The target was the 3CxxC-type domain-containing protein of Monopterus albus.

Target sequence: LNVWCPKLWQEIFDELLYNELDYEDQWTLHFDYNLTNEVTKEKRKTGWKVHSHCARGGFQCNTCSRRWSSVKVTVLFHYRLKKDQGTVIMRPFGQSCHRCSNEYNNKYYRPGFFEVEVKRALLRLFAKIRKNCYGEQDDYDDKSEVRNKVLTKPHEAGLCEACQLGICCKDVE

Starting nanobody (the binder), numbered sequentially along its chain: EVQLVESGGGVVQPGGSLRLSCVASRITIRRNDMAWYRQTPGNQRDWLATIDFAGDTYYADSVKGRFTVSRDNAKNTVYLQMNSLRPEDTALYYCRDVVFSYWGQGTLVTVSS

Predicted complex (target, then binder):
């Protein structure tokens, strides 16, 4: 839960791909820990699309063993369908420990996720893929789930990697 | 470990030409988009050109018509042919695997009289 597990994302992606994205195109999932939310000139010209998701995640500091969770963990996806090849590249955004970070060293820990959070994120991504790559109508209402939880204050933007980069899911809505 | 190694940079006169190469090792680039970027001191990396896995090519407006990206999958290599070079093309040139997000070390191009 409190440890980043890319295997979990890959396993659930493959399971959901088989059950939920019934097209003949091959889709693969990759990780890029420097991914940004901007559609660069290159990405725009070569057909990539961007999707940002807000999820609940857990963290643990390797120094003081402090654990914490957040309902505002940003997960970013770039995706594209070209010919018969679908490609998803993702990045989870991290948070720093309140106790151990200082003005000169600010380590971001990558989030852990429950399986249900991973499934929710990927199902929303698949809805975007069906709509934007295959032209299907999107029957899923993303707005209702975004409004389920009011973010508690204070939000510590200085410890949030996504907020420092201006792509925090808190700021999207 | 995975490496992208650029070569072919050097000093050239304005109006001249250079051909850059990027050889990949420990990965096969055949199914990946490959891109060229450049960087001048104090600035962020600028995208120049991309060749996707299907062989389609894309260019930034600043280099369209002067630069040509190509690939030789048998040699696991991507090329950037640069023609009609200008002093403002002076930069460190990088190769990138867009899918796996690897960068090369860069090769320096200097355009001066």
């Amino acid at each position: 839960l409190n440890v980043w597990c890319p295997k979990l994302w890959q396993e659930i992606f493959d399971e959901l791909l088989y059950n939920e994205l019934d097209y003949e195109d091959q889709w693969t999932l990759h990780f890029d820990y420097n991914l940004t939310n901007e559609v660069t000139k290159e990405k725009r010209k070569t057909g990539w699309k961007v999707h940002s998701h807000c999820a609940r995640g857990g963290f643990q500091c390797n120094t003081c063993s402090r654990r914490w969770s957040s309902v505002k963990v940003t997960v970013l996806f770039h995706y594209r369908l070209k010919k018969d090849q679908g490609t998803v590249i993702m990045r989870p955004f991290g948070q720093s420990c309140h106790r151990c970070s200082n003005e000169y060293n600010n380590k971001y820990y990558r989030p852990g996720f429950f399986e249900v959070e991973v499934k929710r994120a990927l199902l929303r991504l698949f809805a975007k893929i069906r709509k934007n790559c295959y032209g299907e109508q999107d029957d899923y209402d993303d707005k209702s789930e975004v409004r389920n939880k009011v973010l508690t204050k204070p939000h510590e933007a200085g410890l949030c990697e996504a907020c420092q980069l201006g792509i925090c899911c808190k700021d999207v809505e | 470990e995975v490496q992208l190694v650029e070569s072919g940079g050097g000093v050239v006169q304005p109006g001249g030409s250079l051909r850059l190469s990027c050889v990949a090792s420990r990965i096969t680039i055949r199914r990946n988009d490959m891109a060229w970027y450049r960087q001048t001191p104090g600035n962020q990396r600028d995208w120049l050109a991309t060749i996707d896995f299907a062989g389609d090519t894309y260019y930034a407006d600043s280099v369209k018509g002067r630069f040509t990206v190509s690939r030789d999958n048998a040699k696991n290599t991507v090329y950037l042919q640069m023609n009609s070079l200008r002093p403002e093309d002076t930069a460190l040139y990088y190769c990138r695997d867009v899918v796996f997000s690897y960068w090369g070390q860069g090769t320096l191009v200097t355009v001066s009289s």

All structures were modelled, and every effect on binding is a prediction, not a measurement.

## Design 1

The Asp52Arg/Phe53Tyr variant, altered in CDR2, was predicted to bind far less avidly than the starting design. Asp52 had formed a salt bridge with target Lys82, while Phe53 lay against target Lys82 and Gln85. The variant could not be placed reliably, but arginine facing lysine plausibly replaced attraction with repulsion. Neither mutation was kept.

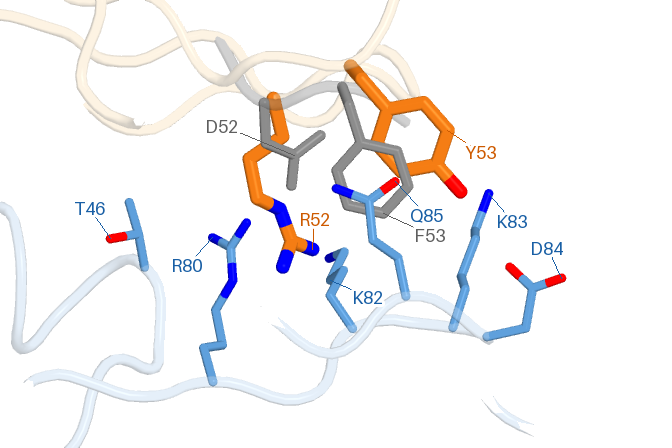
Asp52Arg and Phe53Tyr are laid onto the earlier pose near target Arg80, Lys82 and Gln85, with old side chains gray, new ones orange and target residues blue. Only one of the repeated predictions is pictured each time, with dashes for its possible hydrogen bonds; the description keeps to bonds found in a majority of the models.

## Design 2

Asp33Glu in CDR1, with Asp56Pro and Tyr58Phe in CDR2, gave a far worse predicted binder than the starting design. Asp33 had paired with target Arg80 and Asp56 with target Lys82, which also hydrogen-bonded to Tyr58. No dependable pose emerged. Proline lacks the charge and phenylalanine the hydroxyl, so both contacts were probably forfeited. The set was discarded.

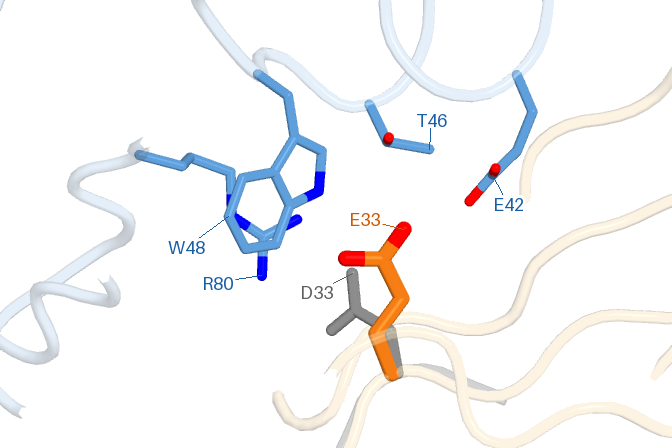
Asp33Glu is superimposed on the earlier pose beside target Glu42 and Arg80.

## Design 3

Against the target, Ala54Ser in CDR2 with Phe100Tyr in CDR3 was predicted to perform on par with the starting design. Residue 54 still touched target Lys83, and the ring at 100 still rested on target His30. The added hydroxyls found no partners, which may explain the neutral result. The starting design was retained.

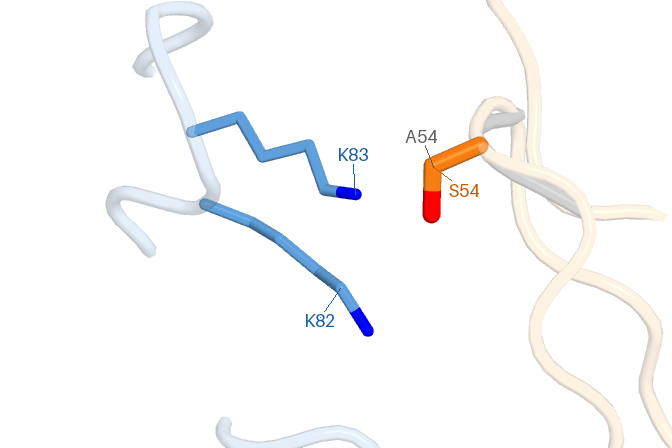
Ala54Ser is shown beside target Lys82 and Lys83.

## Design 4

In the Phe53Leu/Ala54Ser/Phe100Tyr variant, the modelled interaction remained about as strong as in the starting design. Leu53 took over the packing on target Lys82 and Gln85, and Tyr100 stayed on target His30. Ser54 only grazed target Lys82 and Lys83, and binder Arg31 lost its backbone hydrogen bond to target Gln85. Comparison with Design 3 suggested that leucine could substitute for the ring at 53, but nothing was carried forward.

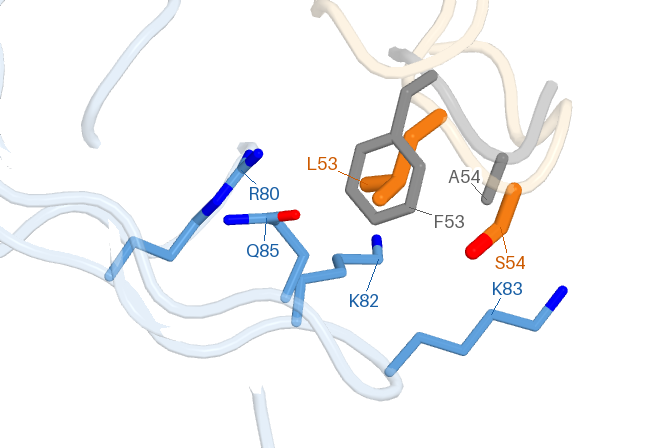
Phe53Leu and Ala54Ser are shown with target Lys82, Lys83 and Gln85.

## Design 5

Compared with the starting design, Asp33Glu/Tyr58Ile/Phe100Asp was computed to be far worse. Besides lengthening the acid paired with target Arg80, it removed the rings that had covered target His30 and the helical target residues Lys45 and Thr46. Lost packing may have contributed, although the pose was too uncertain to tell. The variant was dropped.

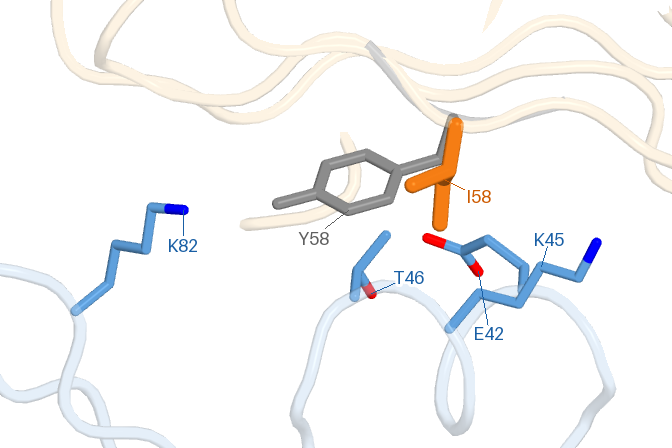
Tyr58Ile is laid onto the earlier pose near target Lys45, Thr46 and Lys82.

## Design 6

The CDR2 variant Asp52Ala/Phe53Tyr/Tyr59Met was expected to bind far less avidly than the starting design. It had no trustworthy pose and was not kept. Tyr59 had bonded to target Lys45 through its backbone, which methionine preserves, whereas alanine could not replace the salt bridge to target Lys82. Loss of Asp52 was a plausible cause, but Design 1 had also contained Phe53Tyr, leaving the two effects entangled.

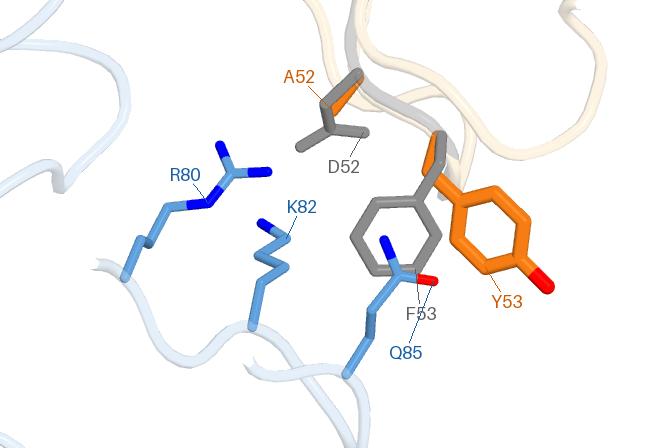
Asp52Ala and Phe53Tyr are superimposed on the earlier pose near target Arg80, Lys82 and Gln85.

## Design 7

Ala35Ser in CDR1, with Ala54Ser and Phe100Tyr, gave a better predicted binder than the starting design. Ala35 had made no persistent contact, but Ser35 hydrogen-bonded to target Glu42, against which framework Tyr37 now also packed. Ser54 stayed on target Lys83, Tyr100 only brushed target His30, and binder Tyr59 lost its backbone bond to target Lys45.

Only Ala35Ser distinguished this variant from the neutral Design 3, so the gain likely came from offering the carboxylate a small hydrogen-bond donor. All three mutations were carried forward.

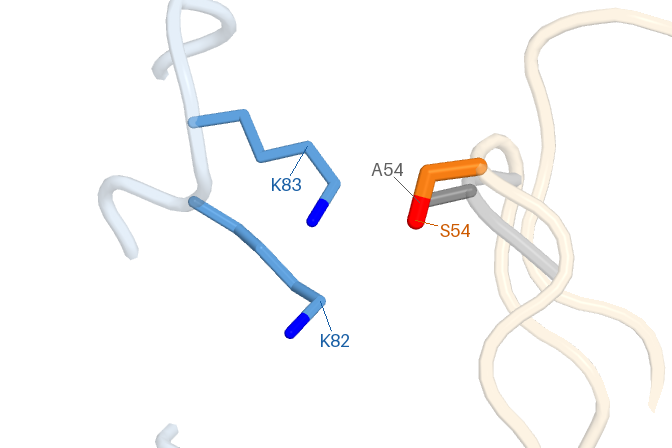
Ala54Ser is shown next to target Lys82 and Lys83.

## Design 8

Against the target, the CDR3 variant Val99Ile/Tyr100Asn was predicted to perform better than the best design so far. Ile99 kept valine's contacts with target His30 and Thr87 and also reached target Trp48. Asn100 turned a glancing contact with target His30 into a hydrogen bond, and framework Asp61 regained its salt bridge with target Lys45. Fuller hydrophobic packing, the new hydrogen bond or both may have helped. The pair was retained.

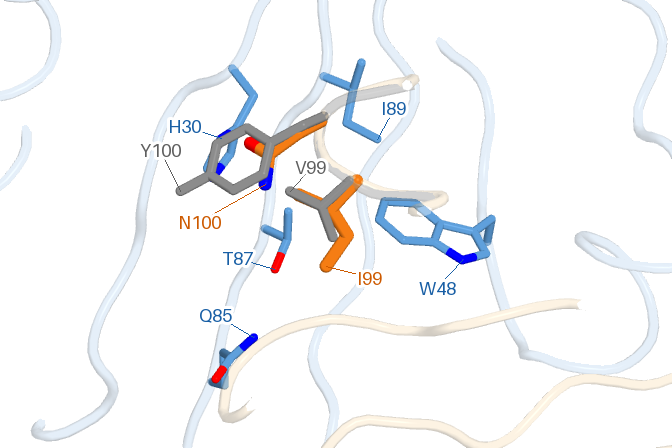
Val99Ile and Tyr100Asn are shown with target His30, Trp48, Thr87 and Ile89.

## Design 9

With Asn32Leu in CDR1 and Asn100Tyr in CDR3, the modelled interaction was strengthened relative to the best design so far. The restored Tyr100 both hydrogen-bonded to target His30 and packed against it. Binder residue 32 made no lasting contact before or after, so any contribution was presumably indirect.

Elsewhere, binder Arg96 gained a salt bridge with target Glu42, Val98 packed on that glutamate, and Ile99 shifted from target Thr87 to Ile89. Binder Thr50 lost a hydrogen bond to target Glu42, and the Asp61 salt bridge disappeared. The gain could not be assigned to either mutation alone, and both were kept.

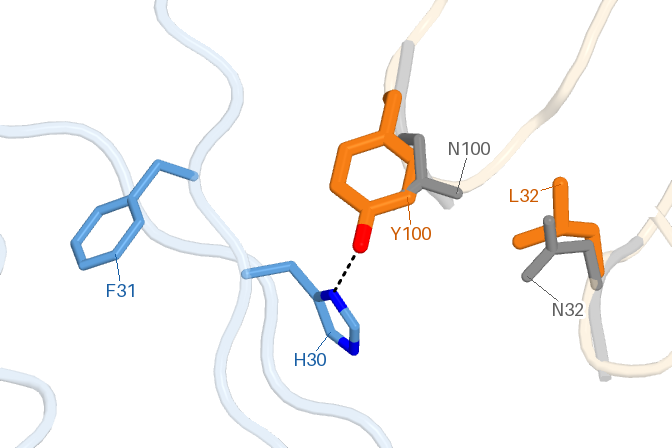
Asn32Leu and Asn100Tyr are shown with target His30 and Phe31.

## Design 10

Relative to the best design so far, Asp33Trp/Tyr58His/Arg96Leu was computed to be far worse. Hydrophobic residues replaced the partners of target Arg80 and Glu42, while a smaller ring replaced the tyrosine on target Lys45 and Thr46. No reliable pose was found, but leaving both charges unpaired was probably costly. The mutations were discarded.

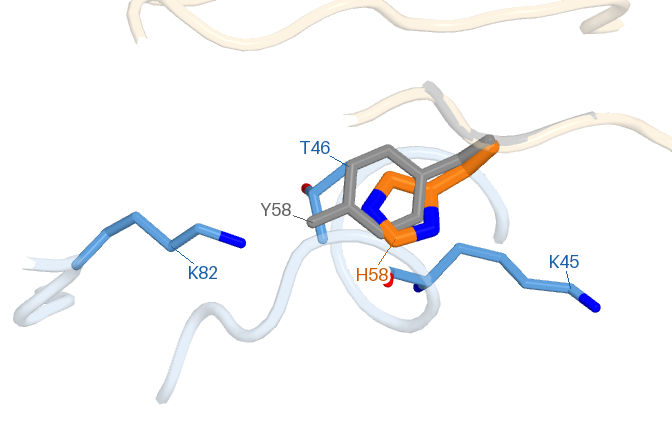
Tyr58His is laid onto the earlier pose near target Lys45, Thr46 and Lys82.

## Design 11

The Phe53Ile/Ile99Leu variant was predicted to bind less avidly than the best design so far. Ile53 preserved the packing on target Lys82 and Gln85. Leu99 still touched target His30 and Ile89 but no longer Trp48, and neighbouring binder Tyr100 lost its hydrogen bond to His30. Leucine's different branching may have fitted this patch less well, although Phe53Ile could also have contributed. Neither was kept.

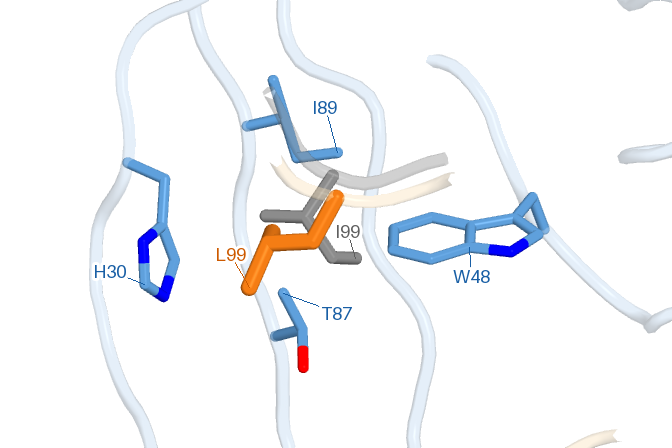
Ile99Leu is shown among target His30, Trp48, Thr87 and Ile89.

## Design 12

Thr50Lys with Tyr58Met, both in CDR2, gave a far worse predicted binder than the best design so far. Both original residues had rested on target Thr46. The new pose was unresolved, but a long cation may have been ill suited to this lysine-rich helix, and methionine could not reproduce the tyrosine's hydrogen bond to target Lys82. The pair was dropped.

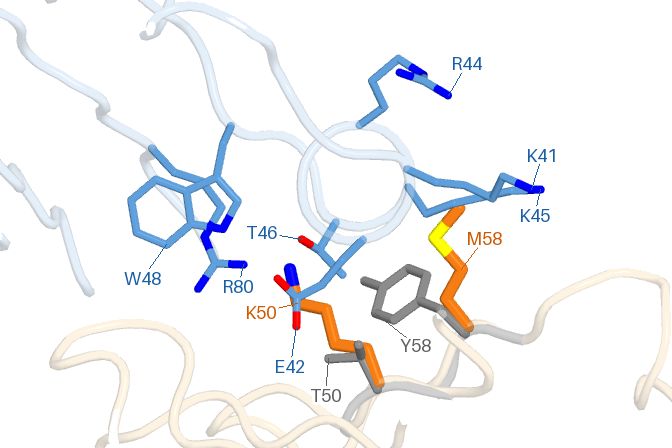
Thr50Lys and Tyr58Met are superimposed on the earlier pose near target Glu42, Lys45 and Thr46.

## Design 13

Against the target, Asp33Glu/Ser35Ala in CDR1 was predicted to perform far worse than the best design so far. Glu33 kept the salt bridge with target Arg80, but its longer side chain brought negative charge close to target Glu42, while Ala35 lost the hydrogen bond to that residue. Both changes plausibly disfavoured Glu42, outweighing new polar contacts from binder Ser54 and Asp56 to target Lys83 and from Asp61 to target Lys45. Neither was retained.

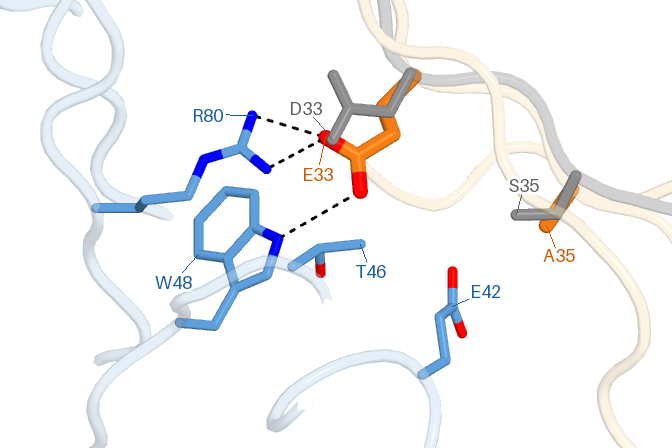
Asp33Glu and Ser35Ala are shown with target Glu42 and Arg80.

## Design 14

In the Ser35Ala/Asp52Glu variant, the modelled interaction was greatly weakened relative to the best design so far. Glu52 kept the salt bridge with target Lys82, added one with Arg80 and packed against Thr46 and Lys82. However, Ala35 scarcely touched target Glu42, and binder Tyr37 lost its packing there. The extra contacts apparently could not offset this, though the longer acid may have carried its own cost. The variant was set aside.

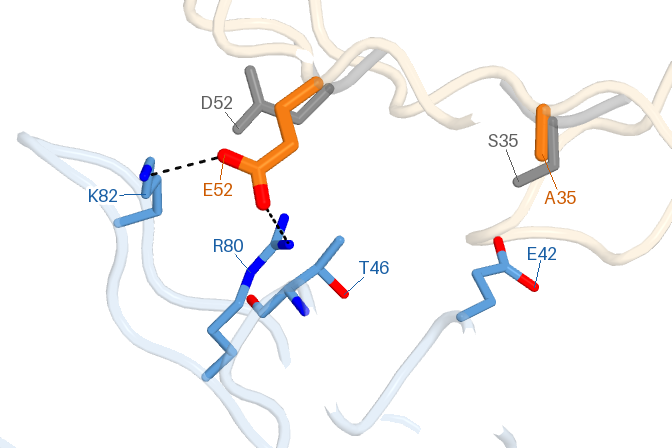
Ser35Ala and Asp52Glu are shown with target Glu42, Thr46, Arg80 and Lys82.

## Design 15

Compared with the best design so far, Arg31Gly/Ser35Ala/Ser101Glu was computed to be far worse. The original residues had hydrogen-bonded to target Gln85, Glu42 and Asp32, respectively. No pose could be trusted, but besides losing the Ser35 hydroxyl, the variant may have set CDR3 Glu101 against the like charge of target Asp32. It was not carried forward.

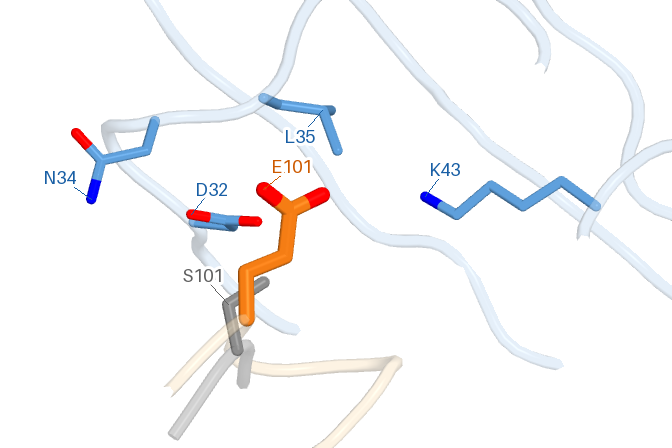
Ser101Glu is shown near target Asp32, Asn34 and Lys43.

## Design 16

The Arg31Lys/Phe53Asp variant was expected to bind less avidly than the best design so far. Lys31 lost arginine's hydrogen bond to target Gln85, and Asp53 made no stable contact despite the nearby lysines, suggesting that this position needed nonpolar bulk more than charge. Binder Asp56 switched from target Lys82 to Lys83, Ser54 hydrogen-bonded to the latter, and Tyr58 slipped off target Lys45. Both mutations were discarded.

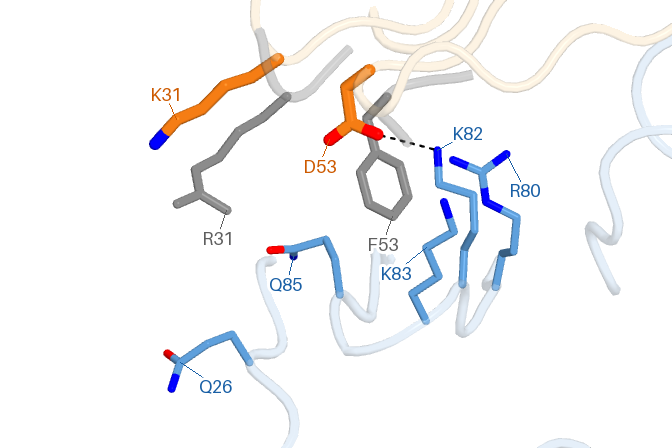
Arg31Lys and Phe53Asp are shown with target Lys82, Lys83 and Gln85.

## Design 17

Arg31Asn/Phe53Trp/Ser54Gln gave a far worse predicted binder than the best design so far. The shorter Asn31 may not have reached target Gln85, and the larger residues at 53 and 54 may have crowded target Lys82 and Lys83. Without a credible pose, the cause remained uncertain. None was kept.

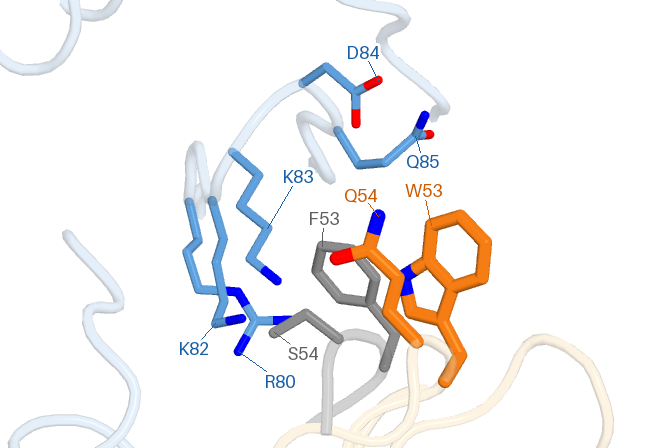
Phe53Trp and Ser54Gln are laid onto the earlier pose near target Lys82, Lys83 and Gln85.

## The final design and the target's preferences

Design 9 was the best overall, carrying Asn32Leu, Ala35Ser, Ala54Ser, Val99Ile and Phe100Tyr. It was predicted to bind far better than the starting design, with moderate confidence in the modelled interface.

Final sequence: EVQLVESGGGVVQPGGSLRLSCVASRITIRRLDMSWYRQTPGNQRDWLATIDFSGDTYYADSVKGRFTVSRDNAKNTVYLQMNSLRPEDTALYYCRDVIYSYWGQGTLVTVSS

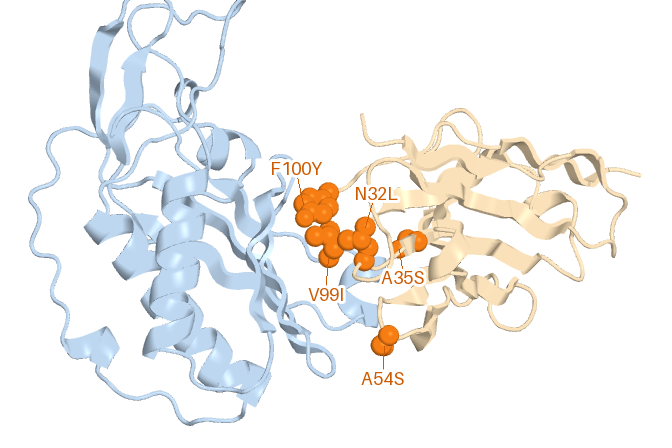
The whole final complex is shown with the target pale blue, the binder pale orange and the side chains that differ from the start as orange spheres.

The predictions favoured surrounding target Glu42 with complementary groups: hydroxyls from binder Ser35 and Tyr37, and a positive charge from Arg96. Serine at 35 had the clearest support, since one comparison isolated its benefit and every return to alanine accompanied a large predicted loss. Binder Trp47, never varied, packed along the same helix.

The target's basic strand favoured aspartates, at binder position 33 for Arg80 and at 52 and 56 for Lys82. It also suited phenylalanine or leucine at 53 and a small residue at 54. Tyrosine at 58 linked this region to the helix, and all its replacements, though never tested alone, occurred in far poorer designs. Around target His30, the preferred combination was isoleucine at 99, reaching target Trp48, and tyrosine at 100. Binder Arg31 and Ser101 supplied flanking hydrogen bonds to target Gln85 and Asp32.

With the caveat that mutations were tested in combination, the predictions argued against removing or lengthening the aspartates, placing like charges near target Glu42, Asp32 or Lys82, and putting an acid or a ring larger than phenylalanine's at binder position 53.